The target is a DUF1311 domain-containing protein from Cyanobacteriota.

Target sequence: MQANSANSSSQSNPRSGAIDCSNPQTQQEMNQCAAQGYENADRELQAMYQQMQGQMSDNARSQLETAQKEWVEFRTAECHLEAKANEGGSMYPTVLYRCMERVTRDRMKQLQEQVNVKRQIVN

Starting nanobody, numbered sequentially along the chain: QVQLQESGGGLVQAGGSLRLSCAASGRTFETYNVGWFRQAPGKEREFVATVNGLGTRTVYADFVKGRFTLSRDNAKNMVYLQMNSLKPEDTAVYYCGAQQTPSNIRPAKAYDYWGQGTQVTVSS

Structure prediction before any mutation:
């Protein structure tokens, strides 16, 4: 029953800047939690993107890199448009980063569907 | 789009301090992660530190932890790199760069916008 001594870091390290986002209490906490959600989604997308690149020729990889760079610019422009009404207000980062998270997760779905179509054609 | 300009470099003796500034102009500065890189003659650009768009998370290269502090002031469109306990091996041109992919912050190729650089020279 003595399971695991490798996790004997018994205290959270407040220096890491971690926030409990299950119930943020202030607008500043909501802003940080929205940014964290966006950053987590971007991490998941990057992992998927790297997996895809590893399965491609150099030419196809280069084309994907170009498409992804242009998509990053789209994400920024779209979410600034969506957050425009909140510009200058305290809610602006929350609206902005929630949009950026959503658009990032939509991109993951789009890329996964492209992979599924390719596999289906082969099979 | 963002334009960046570094300042604050110079000549300093070993053990000394400098504060570098990166001034940004253009739209949407708060959506950019801003990183500092350095380049010594004959070497590739080397990651030093980066700060996220809100200024709530910083990442440092192992070789500069404890000596350098990165901060940002979005109201002024400024990023600051406080460099303490400088060593001769810190001699380089320092560049600030901006990018919008928070999960890929270390490689220089992930940064789309760059300043022109500021020289830091640390004499022994």
């Amino acid at each position: 029953m003595q399971a695991n001594s490798a996790n004997s870091s018994s205290q959270s390290n407040p220096r890491s800047g971690a926030i409990d986002c299950s119930n943020p209490q202030t607008q500043q906490e909501m802003n940080q939690c929205a940014a964290q959600g966006y950053e987590n989604a971007d991490r998941e997308l990057q992992a998927m993107y790297q997996q895809m690149q590893g399965q491609m020729s150099d030419n196809a990889r280069s084309q994907l890199e170009t498409a992804q760079k242009e998509w990053v610019e789209f994400r920024t422009a779209e979410c600034h448009l969506e957050a425009k009404a909140n510009e200058g207000g305290s809610m602006y980062p929350t609206v902005l980063y929630r949009c950026m998270e959503r658009v990032t997760r939509d991109r993951m779905k789009q890329l996964q569907e492209q992979v599924n179509v390719k596999r289906q054609i082969v099979n | 789009q963002v334009q960046l300009q570094e300042s604050g470099g110079g000549l300093v003796q070993a053990g000394g301090s400098l504060r570098l500034s990166c001034a940004a102009s253009g739209r949407t500065f708060e959506t950019y992660n801003v990183g500092w890189f350095r380049q010594a003659p004959g070497k590739e650009r080397e990651f030093v530190a980066t700060v996220n768009g809100l200024g709530t998370r910083t990442v440092y290269a192992d070789f500069v932890k404890g000596r350098f502090t990165l901060s940002r002031d979005n109201a002024k469109n400024m990023v600051y790199l406080q460099m303490n306990s400088l060593k001769p091996e810190d001699t380089a041109v320092y560049y600030c760069g901006a990018q919008q992919t928070p999960s890929n912050i270390r490689p220089a190729k992930a940064y789309d916008y760059w300043g022109q650089g500021t020289q830091v020279t640390v004499s022994s």

Every structure and binding outcome here is a computational prediction, and none comes from an assay.

## Variant 1: T28N, T31I, R57Y

After T28N, T31I and R57Y, the binder likely binds far more loosely. In the starting design, CDR1 residues Thr28 and Thr31 rest against the target's His80, with Thr31 also reaching Leu96. Arg57 in CDR2 forms a salt bridge with target Glu39, which a neutral tyrosine cannot make. The variant has no reliable pose, and the three effects cannot be separated. The starting design remains the running best.

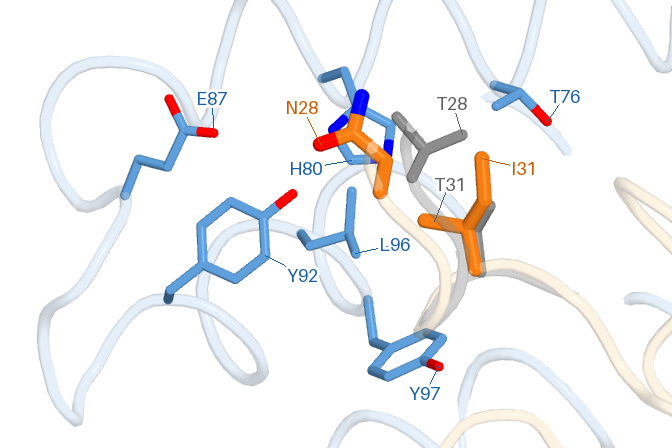
T31I and T28N laid onto the earlier pose, with old side chains gray, new ones orange, and target residues including His80 and Leu96 blue. Throughout, dashed lines are the polar contacts of just the one model drawn; a bond that most other predictions lack is treated as absent in the text.

## Variant 2: T28I, S103M, N104D

Relative to the running best, T28I, S103M and N104D are predicted to disfavor complex formation. Ile28 adds a contact with target Thr76. In CDR3, however, Ser103 hydrogen-bonds to target Asp42 and sits against Arg43, whereas methionine only grazes Gln46. Asp104 loses the asparagine's faint contact with Gln46. The binder also shifts, parting its Glu30 from target Tyr92 and its Pro102 from Tyr38. These losses plausibly outweigh the added packing.

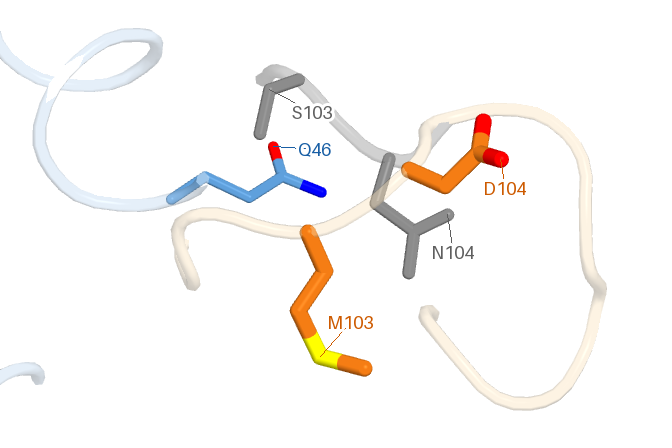
S103M and N104D near target Gln46, with the old binder laid onto the new pose.

## Variant 3: S103D

The S103D variant is predicted to be a much weaker binder than the running best. Ser103 uses both its backbone and its hydroxyl to hydrogen-bond with target Asp42. An aspartate side chain cannot normally donate a hydrogen bond, and it would put one negative charge beside another. That is a reasonable explanation, though the variant's pose is too uncertain to confirm it.

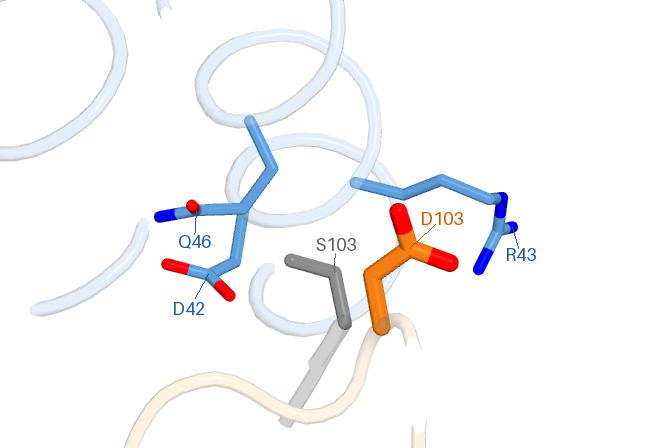
S103D beside target Asp42, Arg43 and Gln46.

## Variant 4: T28I, T101K, S103L

With T28I, T101K and S103L, the binder is expected to bind far more loosely. Its Thr101 only brushes target Asp42 and Val72, and lysine brings a long, charged side chain to that spot. Leucine removes the hydroxyl that Ser103 offers Asp42. I suspect these CDR3 changes more than the one beside target His80, but there is no dependable pose to check.

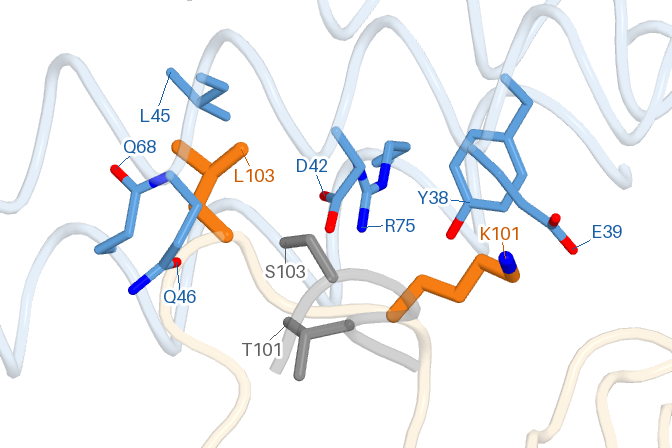
S103L and T101K laid onto the earlier pose, near target residues including Tyr38, Asp42 and Gln46.

## Variant 5: T28V

T28V seems to leave predicted complex formation about where it is. Valine has threonine's branched shape, with a methyl in place of the hydroxyl. It keeps the contact with target His80 and adds Thr76 and Leu96. Touching more residues brings no clear gain here, so Thr28 stays.

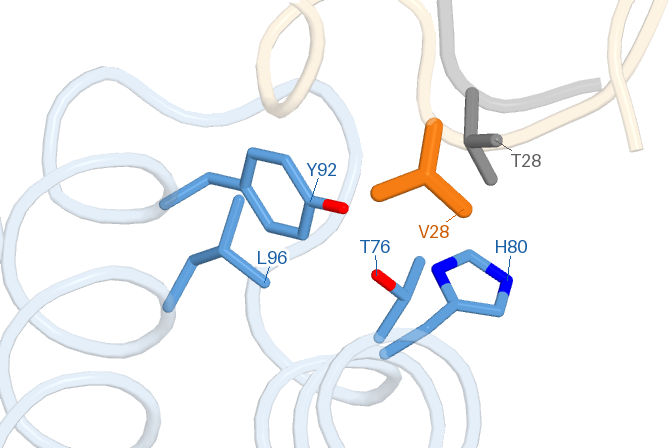
T28V among target Thr76, His80, Tyr92 and Leu96.

## Variant 6: N52R

The N52R variant is computed to be a weaker binder than the running best. Asn52 in CDR2 hydrogen-bonds to target Glu39. Arginine could complement that charge, but the variant cannot be placed with confidence. It may be too long for a spot that asparagine already reaches, especially with the binder's Arg57 paired to the same glutamate.

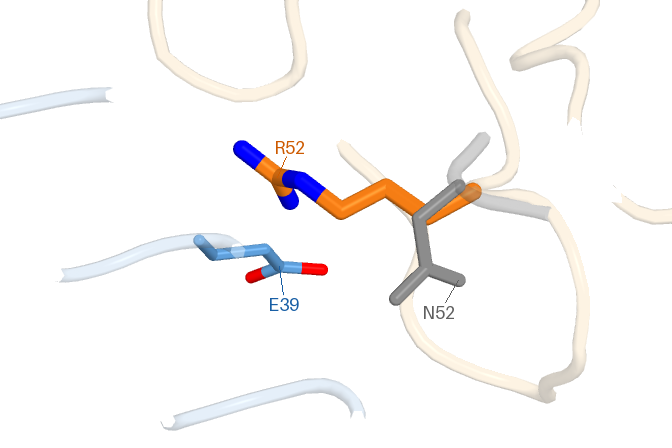
N52R next to target Glu39.

## Variant 7: T31I, T56V, S103P

After T31I, T56V and S103P, modelled binding is far looser. No trustworthy pose emerges, leaving only the old contacts to reason from. Proline has neither the hydroxyl nor the backbone NH of serine, so it is a poor partner for target Asp42. Ile31 adds bulk by target His80 and Leu96, and Val56 removes a polar group beside Gln32. Any of these could contribute.

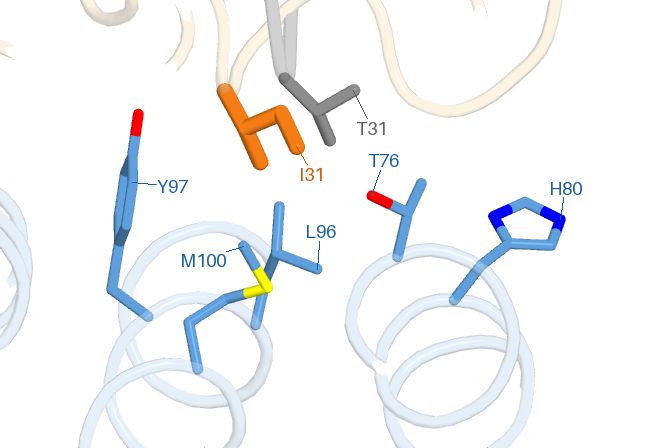
T31I with target Thr76, His80, Leu96, Tyr97 and Met100.

## Variant 8: T28F

Relative to the running best, T28F is predicted to favor complex formation. Threonine touches only target His80, while phenylalanine lies against both His80 and Thr76, a helical turn apart. The broad ring probably covers this surface more fully, since valine also reaches both without a clear benefit. This variant becomes the running best.

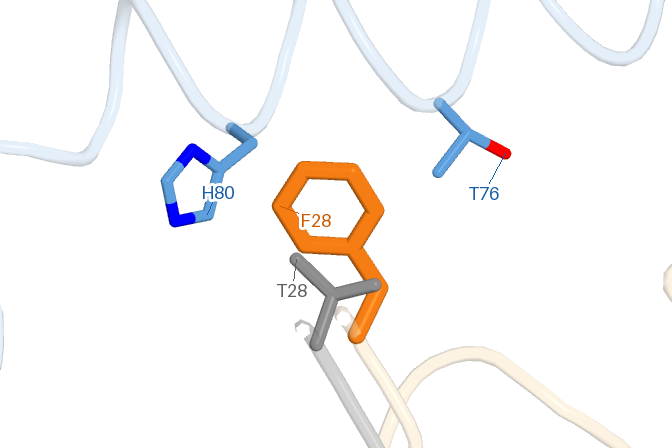
T28F against target Thr76 and His80.

## Variant 9: E30I

The E30I variant is a stronger predicted binder than the running best. Glu30 in CDR1 lies against target Tyr92 and hydrogen-bonds to it. Isoleucine trades this for contact with Pro93 and keeps the backbone hydrogen bond to Tyr97. This target patch is largely nonpolar, so stripping water from a glutamate may cost more than its hydrogen bond returns. Ile30 is carried forward with Phe28.

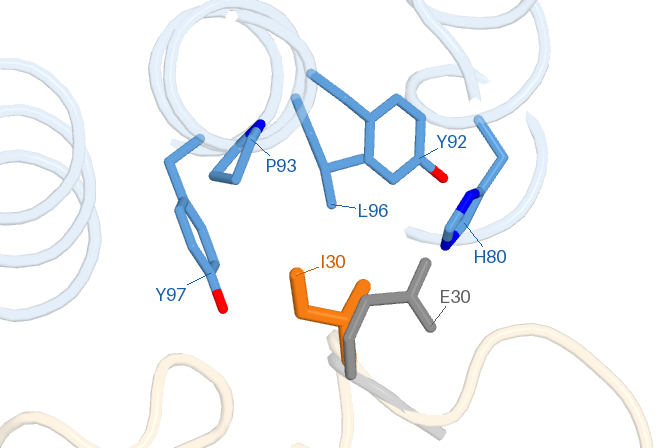
E30I near target residues including Tyr92, Pro93 and Tyr97.

## Variant 10: S103R

After S103R, the binder is expected to bind more loosely. Arginine rests against target Gln46 and forms no salt bridge with Asp42, while serine's hydrogen bonds to Asp42 and contact with Arg43 disappear. Elsewhere, binder Leu54 gains target Ala35 and binder Thr31 loses Thr76. The side chain is probably too long to take serine's place, and Arg43 may repel it. Ser103 stays.

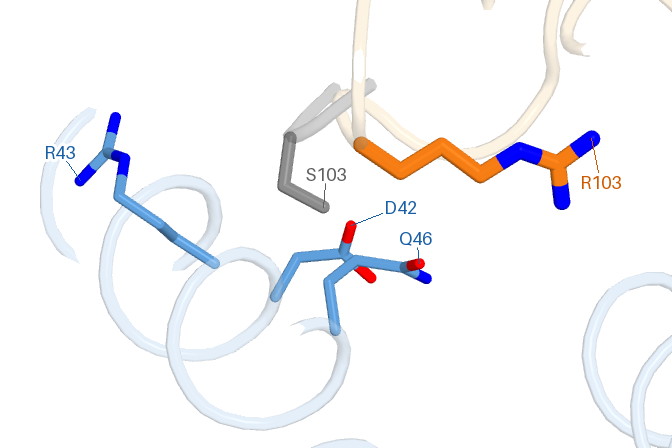
S103R with target Asp42, Arg43 and Gln46.

## Variant 11: F28V

In the model, F28V leaves complex formation essentially unaffected. Valine keeps target Thr76 and His80 and adds Leu96. The binder's Ile30 and Leu54 gain some packing, while its Thr31 and Ser103 lose some. Valine has now roughly matched both threonine and phenylalanine, in different backgrounds, so I would not conclude that this position needs a ring. The running best keeps Phe28.

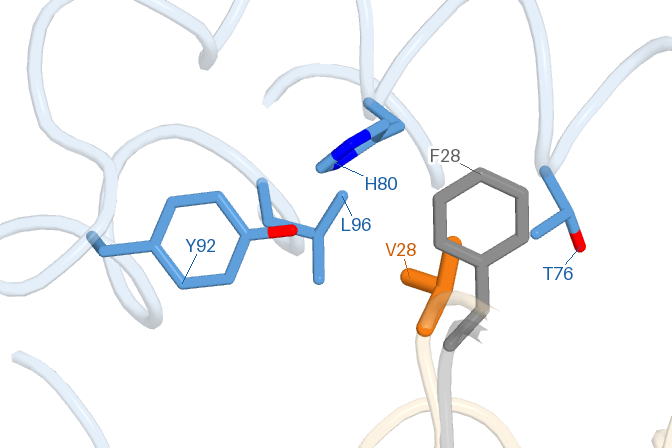
F28V among target Thr76, His80, Tyr92 and Leu96.

## Variant 12: Y113H

The Y113H variant is about the same as the running best in predicted binding. Tyr113 in CDR3 only skims target Glu73, and histidine makes no lasting contact. There seems to be little to lose in this pose, and the change is not kept.

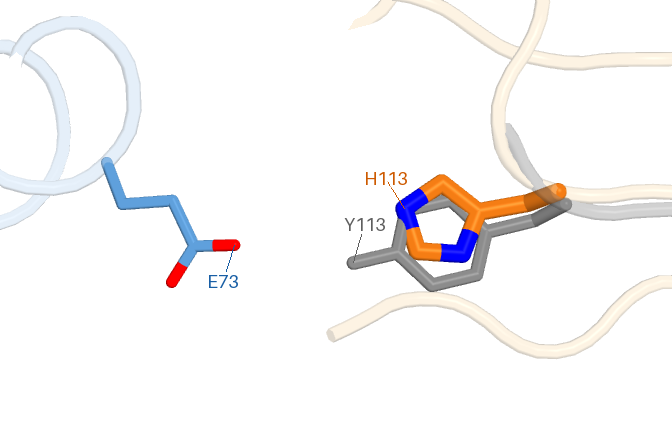
Y113H near target Glu73.

## Variant 13: I30L, R57S, S103T

After I30L, R57S and S103T, the binder is predicted to bind much as before. Leu30 spreads over target Tyr92, Pro93 and Leu96 and retains the backbone bond to Tyr97. Ser57 gives up the salt bridge to Glu39, and Thr103 touches Arg43 but no longer bonds to Asp42. The pose shifts, bringing binder Asp112 near the like charge of target Glu73. Better packing may offset the polar losses, but none of these changes is carried forward.

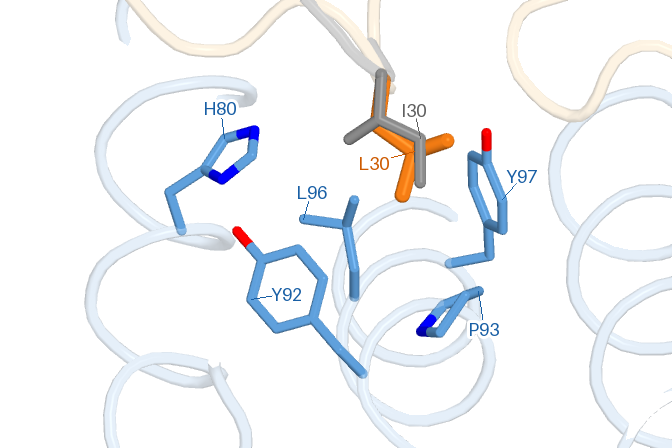
I30L near target residues including Tyr92, Pro93 and Leu96.

## Variant 14: F28V, T31V, P102F

Together, F28V, T31V and P102F are computed to favor complex formation. Phe102 keeps proline's contacts with target Tyr38, Glu39 and Asp42 and adds a backbone hydrogen bond to Asp42, possibly through the NH that proline lacks. Val28 adds target Leu96, while Val31 holds Thr76 and Met100 but leaves His80.

The binder also repositions. Its Ile30 gains target Tyr92 and Leu96, its framework Gln1 makes a backbone hydrogen bond to Glu73, and its Ser103 lets go of Asp42. F28V alone is neutral, which suggests the gain comes from the other changes or the combination. All three enter the running best.

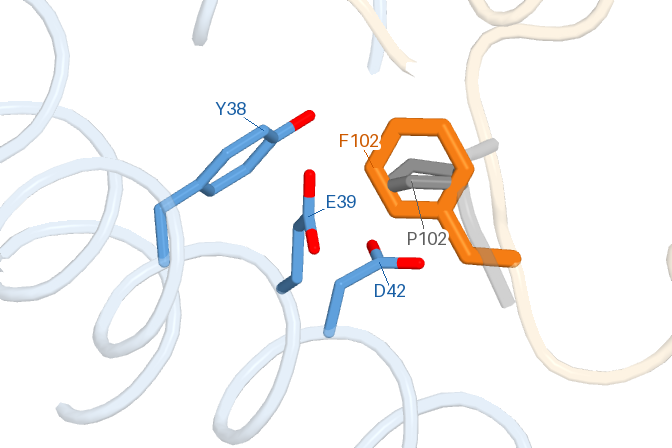
P102F against target Tyr38, Glu39 and Asp42.

## Variant 15: S103N, I105L, P107S

The variant with S103N, I105L and P107S is no different from the running best in predicted binding. Asn103 rests on target Gln46, as serine now does, and CDR3 positions 105 and 107 have no stable target contact before or after. Position 103 may be more forgiving now that it no longer bonds to Asp42. The running best is unchanged.

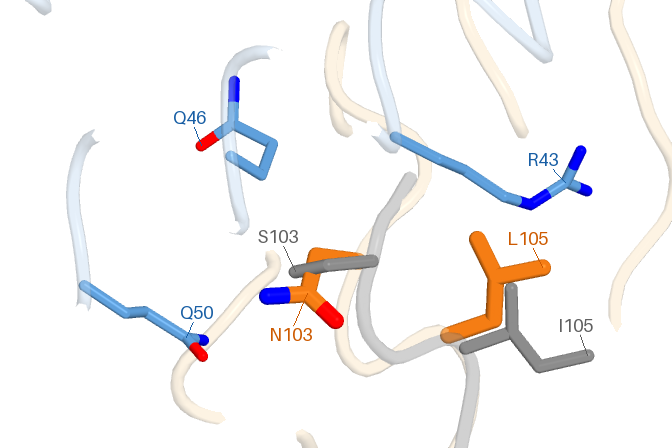
S103N and I105L with target Arg43, Gln46 and Gln50.

## Variant 16: I30V, V31S, R57K

After I30V, V31S and R57K, the binder is expected to bind far more loosely. Val30 loses target Pro93 and Leu96, and Ser31 loses Thr76. Lys57 drops the salt bridge to Glu39 yet stays near the positive Arg43, and the bond from binder Gln1 to Glu73 also goes. Variant 13 tolerates losing that salt bridge, so thinner CDR1 packing or uncompensated repulsion may matter more here.

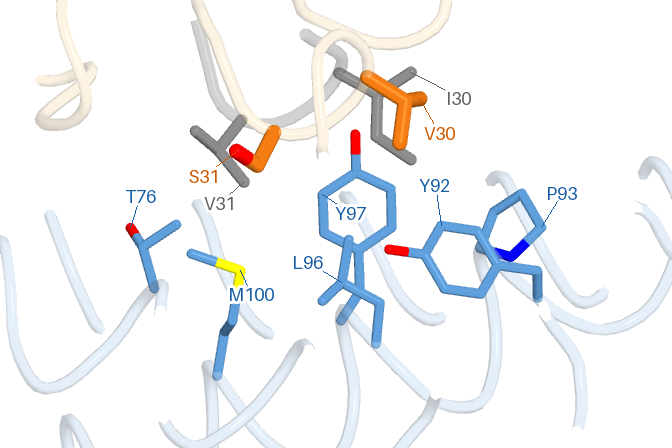
I30V and V31S near target residues including Thr76, Pro93, Leu96 and Met100.

## Variant 17: P107S

P107S seems to leave modelled complex formation unaffected. Neither proline nor serine makes steady contact with the target. The bond from binder Gln1 to target Glu73 disappears without clear cost, which suggests it contributes little. Pro107 stays.

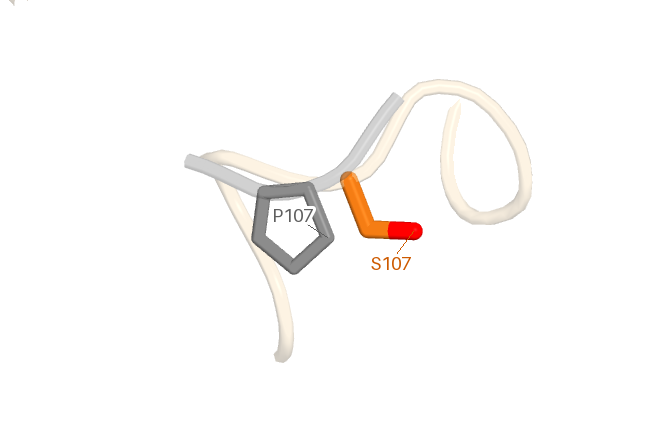
P107S, with no target residue close enough to be drawn.

## Overall best design

Variant 14 is the best design, differing from the start by T28V, E30I, T31V and P102F. It is predicted to bind far better than the starting nanobody, and its interface is modelled with confidence.

Final sequence: QVQLQESGGGLVQAGGSLRLSCAASGRVFIVYNVGWFRQAPGKEREFVATVNGLGTRTVYADFVKGRFTLSRDNAKNMVYLQMNSLKPEDTAVYYCGAQQTFSNIRPAKAYDYWGQGTQVTVSS

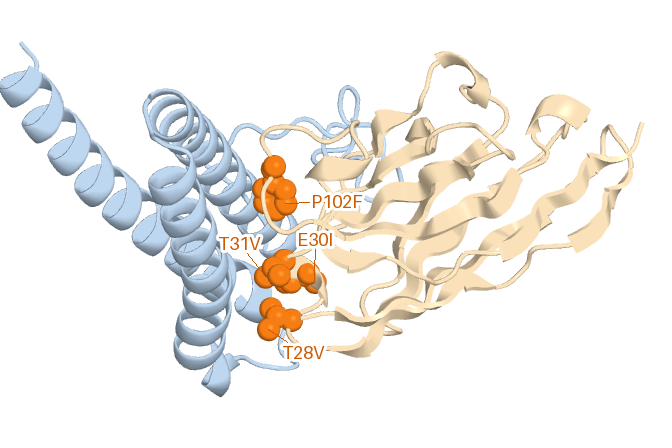
The final complex, with the target pale blue, the binder pale orange and side chains that differ from the start as orange spheres.

## What this target wants

The predictions favor a nonpolar CDR1 over the target surface formed by Thr76, His80, Tyr92, Pro93, Leu96, Tyr97 and Met100. That means phenylalanine or valine at binder position 28 and isoleucine at 30, with its backbone bonded to Tyr97. Valine fits at 31, though it is never tested alone.

Around target Glu39 and Asp42, they favor well-placed polar partners. Keep the binder's Asn52 and Arg57 for Glu39, and give Asp42 a hydrogen bond from Ser103 or the backbone of Phe102. Binder Leu54 and Thr56 on target Gln32, and binder Gln100 bonded to Arg75 and Thr76, also support the final interface, although their contributions are not isolated.

The predictions argue against arginine at 52, and against aspartate or arginine at 103 while that position faces Asp42. Isoleucine at 31, and smaller residues at 30 and 31 together with lysine at 57, also look risky, with the caveat that these appear only in combined changes.